# Designing a minibinder against archaeal prefoldin subunit beta

The site on archaeal prefoldin subunit beta posed a mixed chemical problem. A strand offered backbone hydrogen bonds among aromatic and aliphatic side chains, while the neighboring helices mingled leucines with charged residues that are costly to remove from water.

Target sequence: MTEELPPQLQHQILQLQQIQQQLELLTIRRRQLEGELKETERAISELEKLEPNTVVYKFIGAILAQVNKDKLVEELKDKKETLEMQIKVVQRQEERTRSQLKELRDKIQQALAKRGSKVAG

The starting binder, 66 residues long, paired its second strand with the target's strand and laid its second helix against the aromatic side chains.

Starting sequence: MMTIEDVVEEFRRRIAAGRMVSFMVVYEDEVEDFDEERLLRRLRELLIESGVEEAYVVIPPPKKRN

Modelled complex:
Amino acid sequence: MTEELPPQLQHQILQLQQIQQQLELLTIRRRQLEGELKETERAISELEKLEPNTVVYKFIGAILAQVNKDKLVEELKDKKETLEMQIKVVQRQEERTRSQLKELRDKIQQALAKRGSKVAG
Amino acid sequence: MMTIEDVVEEFRRRIAAGRMVSFMVVYEDEVEDFDEERLLRRLRELLIESGVEEAYVVIPPPKKRN
């Protein structure tokens, strides 16, 4: 079947597959970042409802340390800002990749319709 | 009512979900036979076993009720 297609069209179909794969990876990364953002926001919200002197335990590998709640909230707010920026970057990459995919799909569709129209008249 | 082991298993599930930083709030009145030292020891063992870099456990004081 592929031997019936012009080489340029075969190349475009391979490009389509590559762009689809790229979009899939970007979508997975965005979902991971959004999940982490949601968890960070929940942690901030829960911590802000607690009394200022609430004890927080931080584990760093094998080390257990007691940390200040307000300091942890500040750290999580910084992480939230970083995640929001990273999500925006990935979203813009997704948008560009999605536009490339649509453009290439339309090109391939038109080329296939031309072959069908030529046969049918 | 949760046991200390139920809390440890819940934290294990969160780690298995692939989070680099794990956060959990543990209310002592929701845990049967709550023992802070035992809970922290069990969680430390879990985190060492799992290779997690950072985790946070918050144990709020019991709220006063009027």

All structures and binding effects described here were computed, not measured. Each design was made from, and compared with, the best one so far, called the template. Substitutions always refer to the binder, and target residues are identified as such.

## 1. V52->Q and V57->Y

Binder V52 grazed target G61, while binder V57 made a backbone hydrogen bond with target Y57 and rested on target F59. The predicted effect of replacing both was strongly unfavorable for binding. No reliable complex emerged, so crowding of the paired strands by the bulky tyrosine remained only a possibility.

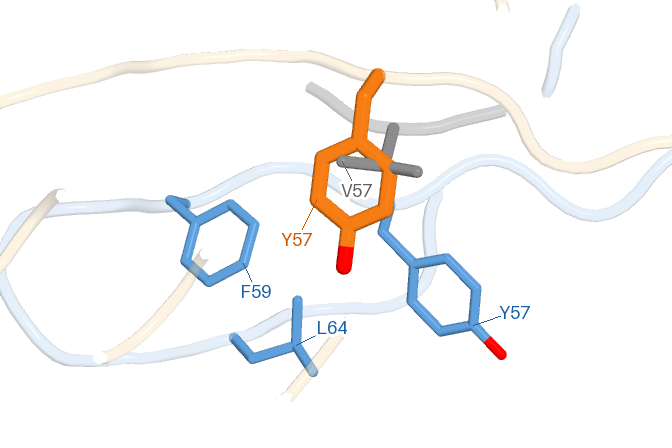
V57->Y beside target Y57, F59 and L64, with the old side chain gray, the new one orange and target residues blue. Each close-up shows one of several predicted models, with close polar atoms joined by dashes; the description keeps to bonds found in a majority of the models.

## 2. E36->M, A55->D and V58->L

Binder E36 hydrogen-bonded to target Y57, A55 paired with the backbone of target F59, and V58 touched target L47 and V56. The variant's affinity was estimated to be lower than the template's. Its placement was uncertain; aspartate, a poor strand former, may have disturbed the pairing.

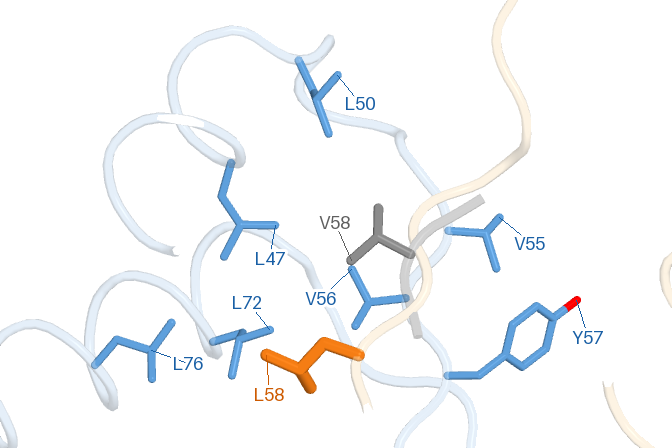
V58->L, overlaid on the earlier design's pose, near target L47, L50 and V56.

## 3. M20->G and S22->V

Neither M20, in a binder loop, nor S22, in the first strand, touched the target consistently. With both substitutions made, the binder was expected to bind better, and it became the template. G20 brushed target E36, and binder V21 gained target T40, although V58 left target L47 and binder R14 approached the like-charged target R42. Glycine's flexibility or valine's preference for strands may have repositioned the loop.

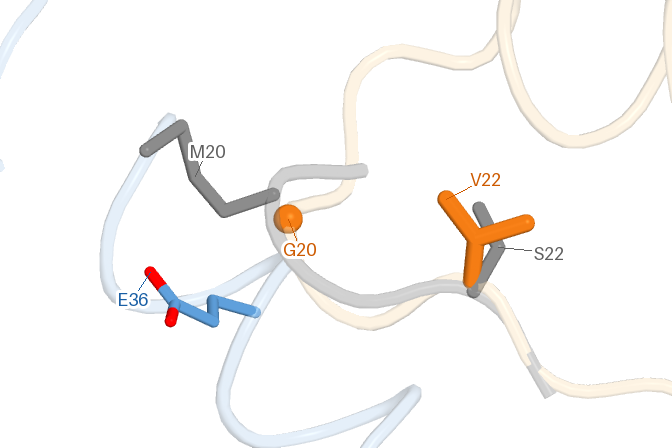
M20->G and S22->V with target E36, the old binder overlaid on the new pose.

## 4. E36->M, E54->S and V58->I

Binder E36 hydrogen-bonded to target Y57, E54 formed a salt bridge with target K58, and V58 lay against target L50 and V56. In the model, these substitutions appeared to impair binding. I58 added target L47, but both polar interactions disappeared and binder P60 lost target L50. Those losses plausibly outweighed the added packing.

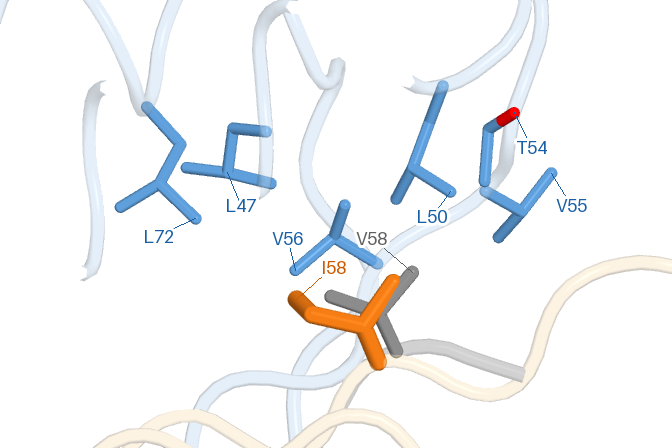
V58->I among target L47, L50 and V56.

## 5. R44->L and K64->P

In the binder's second helix, R44 lay on target F59 and A62 and hydrogen-bonded to the latter's backbone; loop residue K64 had no stable partner. The computed effect was neutral for binding, and the template stood. L44 kept both packing contacts, suggesting that a nonpolar side chain could serve without the hydrogen bond.

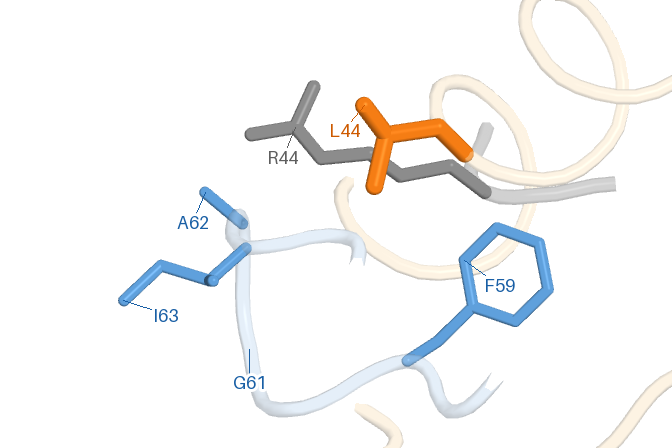
R44->L beside target F59 and A62.

## 6. G20->H, Y56->Q and P60->V

Binder G20 skimmed target E36, while in the second strand Y56 contacted target K58 and L72, and P60 target L50. Estimated affinity fell below the template's. Q56 and V60 kept those partners, but H20 had none, and binder V21 lost target T40. New contacts, including a salt bridge from binder R14 to target E39, apparently could not offset the stiffer loop or the missing rings.

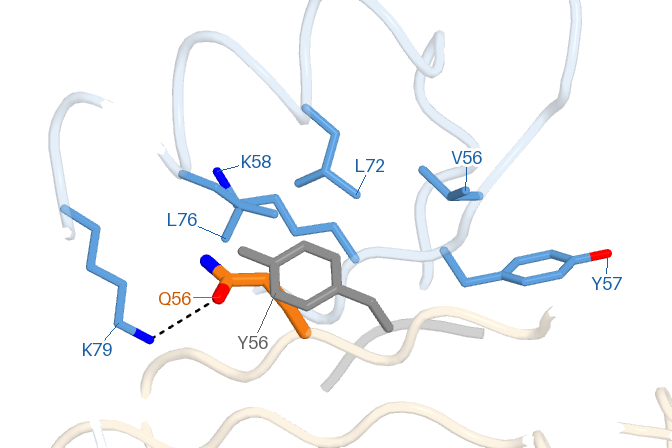
Y56->Q near target K58 and L72.

## 7. V25->I, L43->I and A55->G

Binder V25 and L43 lightly touched target E46 and F59, respectively, and A55 paired with the backbone of target F59. With these substitutions, the binder was predicted to bind about equally well, and they were not retained. I43 settled against target F59 and G55 preserved the hydrogen bond, which needs no side chain.

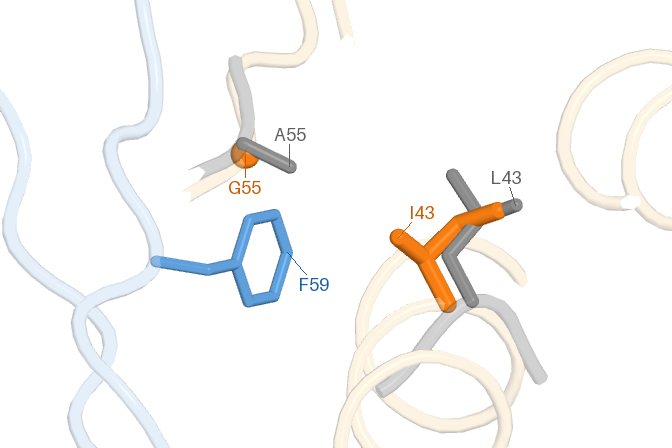
A55->G and L43->I around target F59.

## 8. I48->V and E53->D

Binder I48, in the second helix, rested on target A62, and loop residue E53 bonded through its backbone to target G61. Shortening both appeared to have no effect on modelled binding, leaving the template unchanged. Both interactions survived, which probably explained the tolerance.

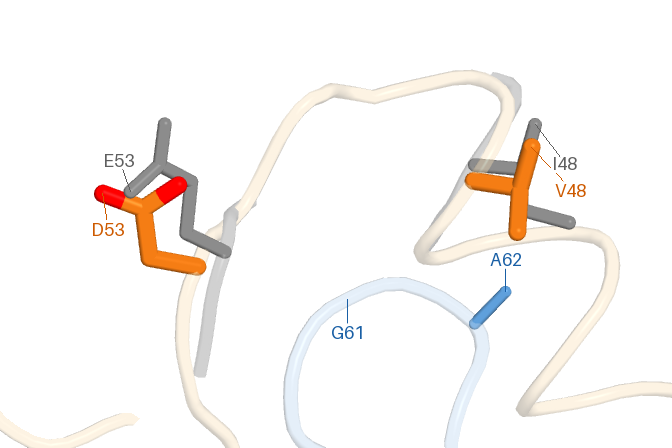
E53->D and I48->V beside target G61 and A62.

## 9. V21->A, V25->I, L40->T and Y56->H

Binder V21 contacted target T40 and K79, and V25 grazed target E46. Binder L40 covered target Y57, F59 and L64, and Y56 met target K58 and L72. The variant's affinity was estimated to be lower than the template's. I25 packed more closely and H56 kept its partners, but A21 lost target T40 and T40 of the binder did not reach target F59. Reduced nonpolar burial was a likely cause.

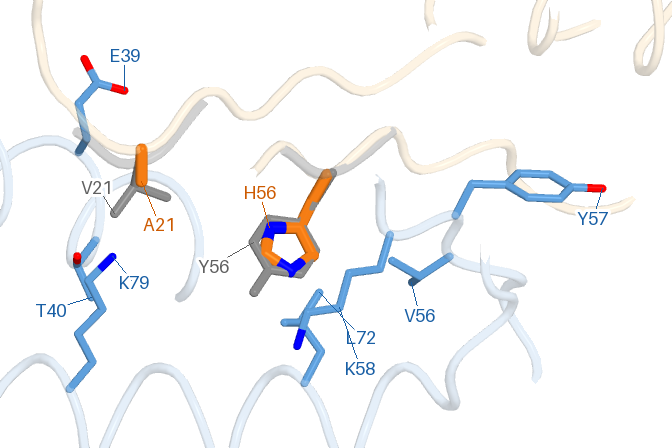
Y56->H and V21->A with target T40, K58, L72 and K79.

## 10. V21->L, R44->L and K64->P

Binder V21 touched target T40 and K79, R44 engaged target F59 and A62, and K64 lacked a steady contact. The predicted effect was favorable for binding, and all three entered the template. L21 lay against target E39 and T40, while target F59 gained binder A55 and lost binder L40. Because the other two substitutions had been neutral in design 5, the gain pointed to leucine 21, whose longer side chain presumably covered the target helix better.

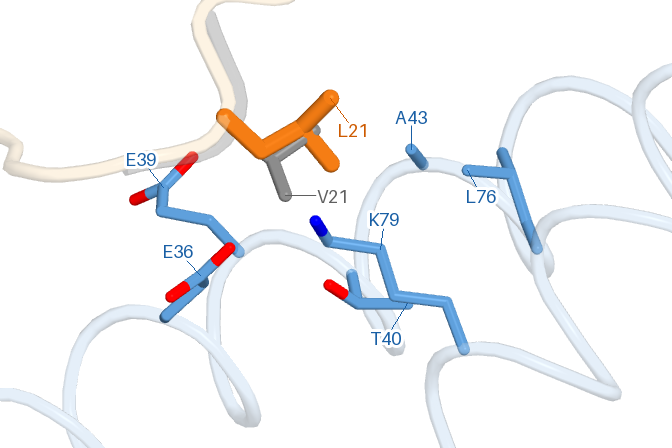
V21->L near target E39, T40, L76 and K79.

## 11. G18->S, L47->V, V58->A and P60->A

Binder G18 had no regular partner, while binder L47, V58 and P60 rested on target F59, V56 and L50, respectively. With all four replaced, the binder was expected to bind better, and this design became the template. V47 touched target F59 and G61, and both alanines made only glancing contacts. The backbone of binder residues 19 to 21 gained hydrogen bonds to target E39. Smaller strand side chains may have let the binder settle and its loop engage, although no substitution was isolated.

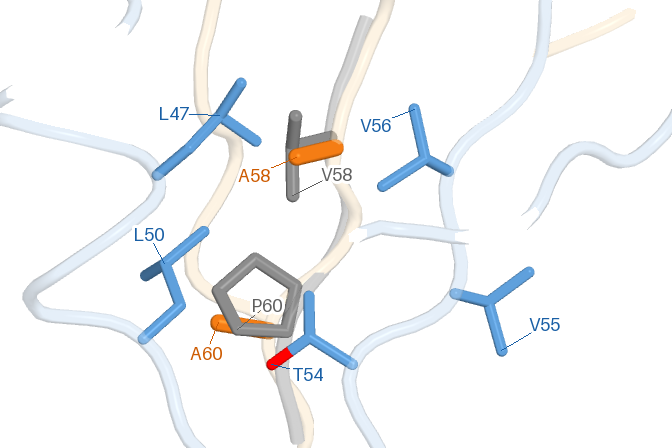
V58->A and P60->A facing target L47, L50, T54 and V56.

## 12. R19->M, L43->M and P62->H

Binder R19 lay along target G35 and E39, L43 touched target F59, and loop residue P62 had no lasting contact. These substitutions appeared to improve computed binding and were carried forward. M19 kept the backbone bond to target E39 and extended its packing to target Q32 and E36. M43 stayed on target F59, H62 grazed target E51, and binder P64 reached target K49. Methionine's flexible, nonpolar chain may have fitted the target helix better at position 19, though the credit could not be divided.

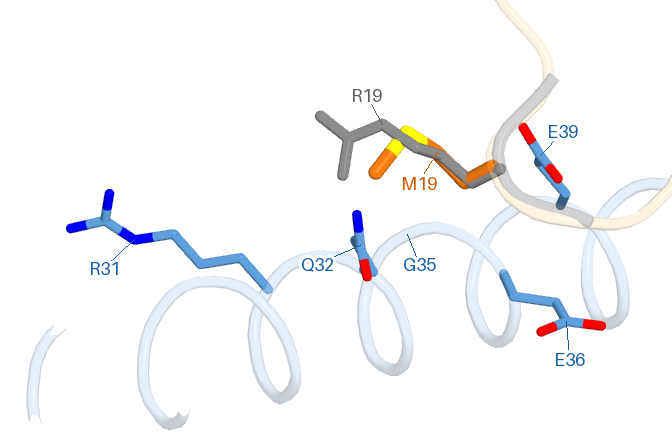
R19->M along target Q32, G35, E36 and E39.

## 13. Y56->R, A58->Q, I59->L and A60->G

In the binder's second strand, Y56 contacted target K58 and L72, I59 paired with target V55 and touched target Y57, and both alanines skimmed target L50 and T54. Estimated affinity was far below the template's. No trustworthy arrangement was found. Arginine could have repelled target K58, and glutamine or glycine could have unsettled the strand.

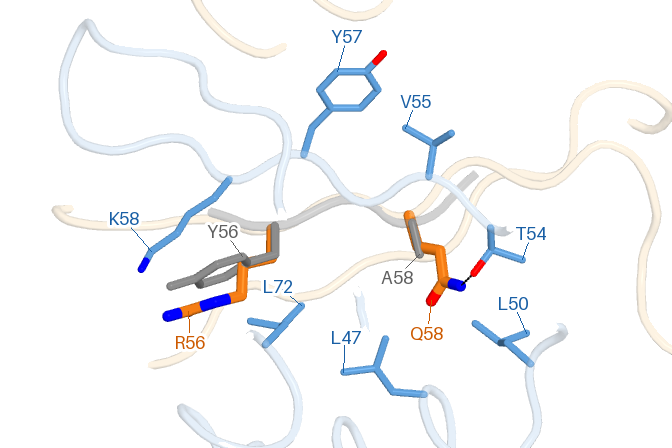
Y56->R and A58->Q near target L47, L50, K58 and L72.

## 14. M19->E and F23->L

Binder M19 spanned target Q32, G35, E36 and E39, and F23, in the first strand, covered target A43, E46 and L47. The computed effect was unfavorable for binding. E19 lost target Q32, L23 lost target E46, and the backbone bond between binder E53 and target G61 disappeared. A carboxylate beside two target glutamates, the loss of the aromatic surface, or both may have been responsible.

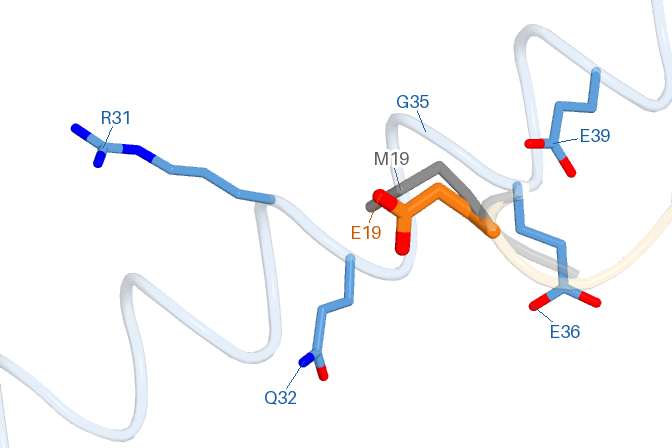
M19->E beside target Q32, E36 and E39.

## 15. M2->K, R38->E and I48->E

Binder M2 and R38 made no persistent target contact, whereas I48 touched target A62. With these substitutions, the binder was predicted to bind about as well, and the template was kept. E48 still reached target A62, probably through its methylene groups. Binder E54 gained a salt bridge to target K79 but approached target E36, changes that may have cancelled.

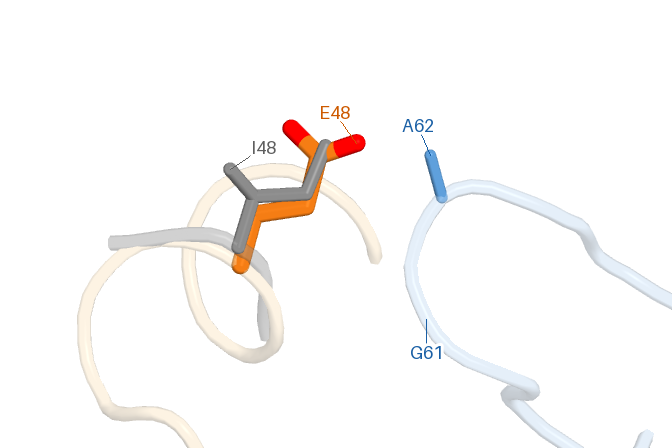
I48->E next to target G61 and A62.

## 16. I48->T, Y56->M and A60->N

Binder I48 met target A62, Y56 lay on target K58 and L72, and A60 brushed target L50 and T54. The substitutions appeared to weaken modelled binding. M56 retained its partners and N60 hydrogen-bonded to target T54, but T48 made only slight contact, and binder V47 and E53 lost their interactions with target G61. Design 15 had tolerated those two losses, so the missing aromatic ring or the added bulk at position 60 seemed likelier causes.

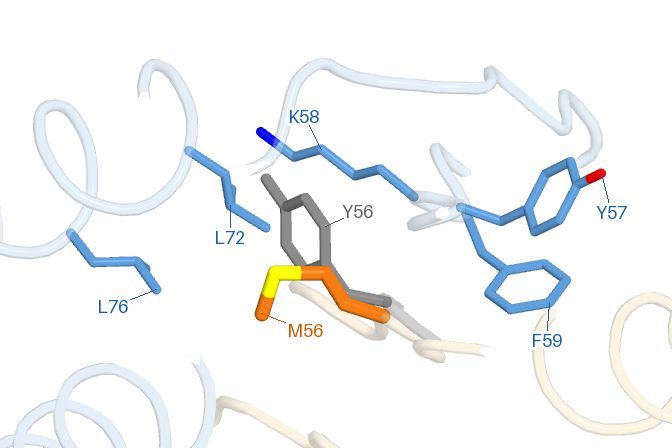
Y56->M near target K58 and L72.

## 17. R14->A and I59->L

R14, in the binder's first helix, sat near the like-charged target R42, and I59 engaged target V55 and Y57. Affinity was estimated to be close to the template's, and neither substitution was adopted. L59 reproduced the old contacts and A14 removed the charge pairing, which had apparently cost little.

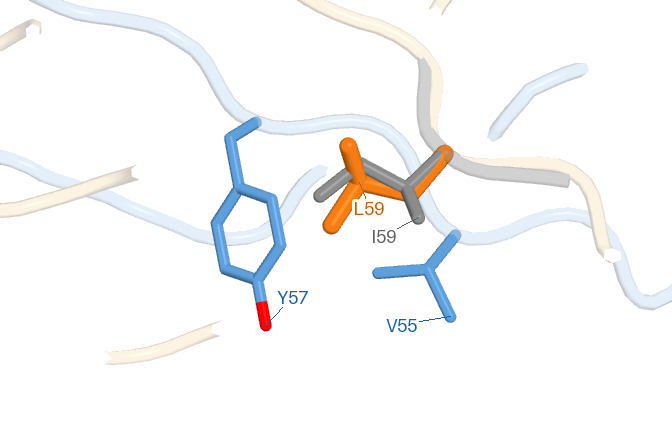
I59->L beside target V55 and Y57.

## 18. R14->N, F23->W, L44->M and A58->V

Binder R14 neighbored target R42, F23 covered target A43, E46 and L47, L44 touched target F59 and A62, and A58 grazed the surface around target V56. The predicted effect was strongly unfavorable for binding. W23 exchanged target L47 for R42, M44 added target I63 and L64, and V58 pressed on target L47 and V56. However, binder M19 lost target Q32 and E36, and L21 lost target T40. The larger side chains may together have lifted the loop from the target helix.

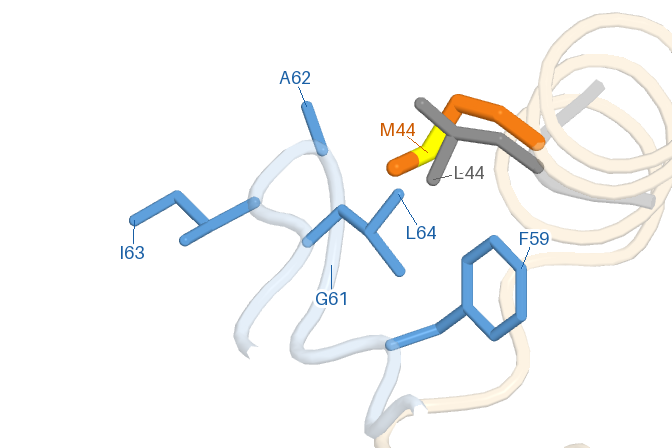
L44->M among target F59, A62, I63 and L64.

## What the predictions favored

Design 12 was the best overall, with far better predicted binding than the starting binder. It combined the substitutions of designs 3, 10, 11 and 12.

Final sequence: MMTIEDVVEEFRRRIAASMGLVFMVVYEDEVEDFDEERLLRRMLELVIESGVEEAYVAIAPHKPRN

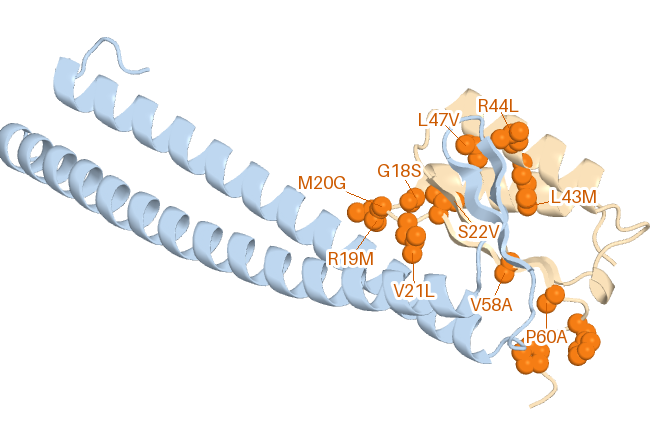
The final complex, with the target pale blue, the binder pale orange and side chains that differ from the start as orange spheres.

The predictions favored a binder whose residues 53, 55, 57 and 59 paired through the backbone with target G61, F59, Y57 and V55. Nonpolar side chains at binder positions 40, 43, 44 and 47 covered the patch around target F59, and binder E36 hydrogen-bonded to target Y57. Against the target helix, they favored methionine at binder position 19 and leucine at 21, flanking a glycine in a loop whose backbone bonded to target E39. Leucine 21 had the most direct support.

Aromatic F23 and Y56 and small alanines at 58 and 60 completed the binder's preferred surface, whereas position 48 tolerated valine or glutamate. Every design that replaced binder F23, E36 or Y56 was predicted to bind worse, though always with other substitutions present. With the same caveat, the predictions argued against an acidic residue at binder position 19, smaller side chains at 21 and 40, and added bulk at 57, 58 and 60.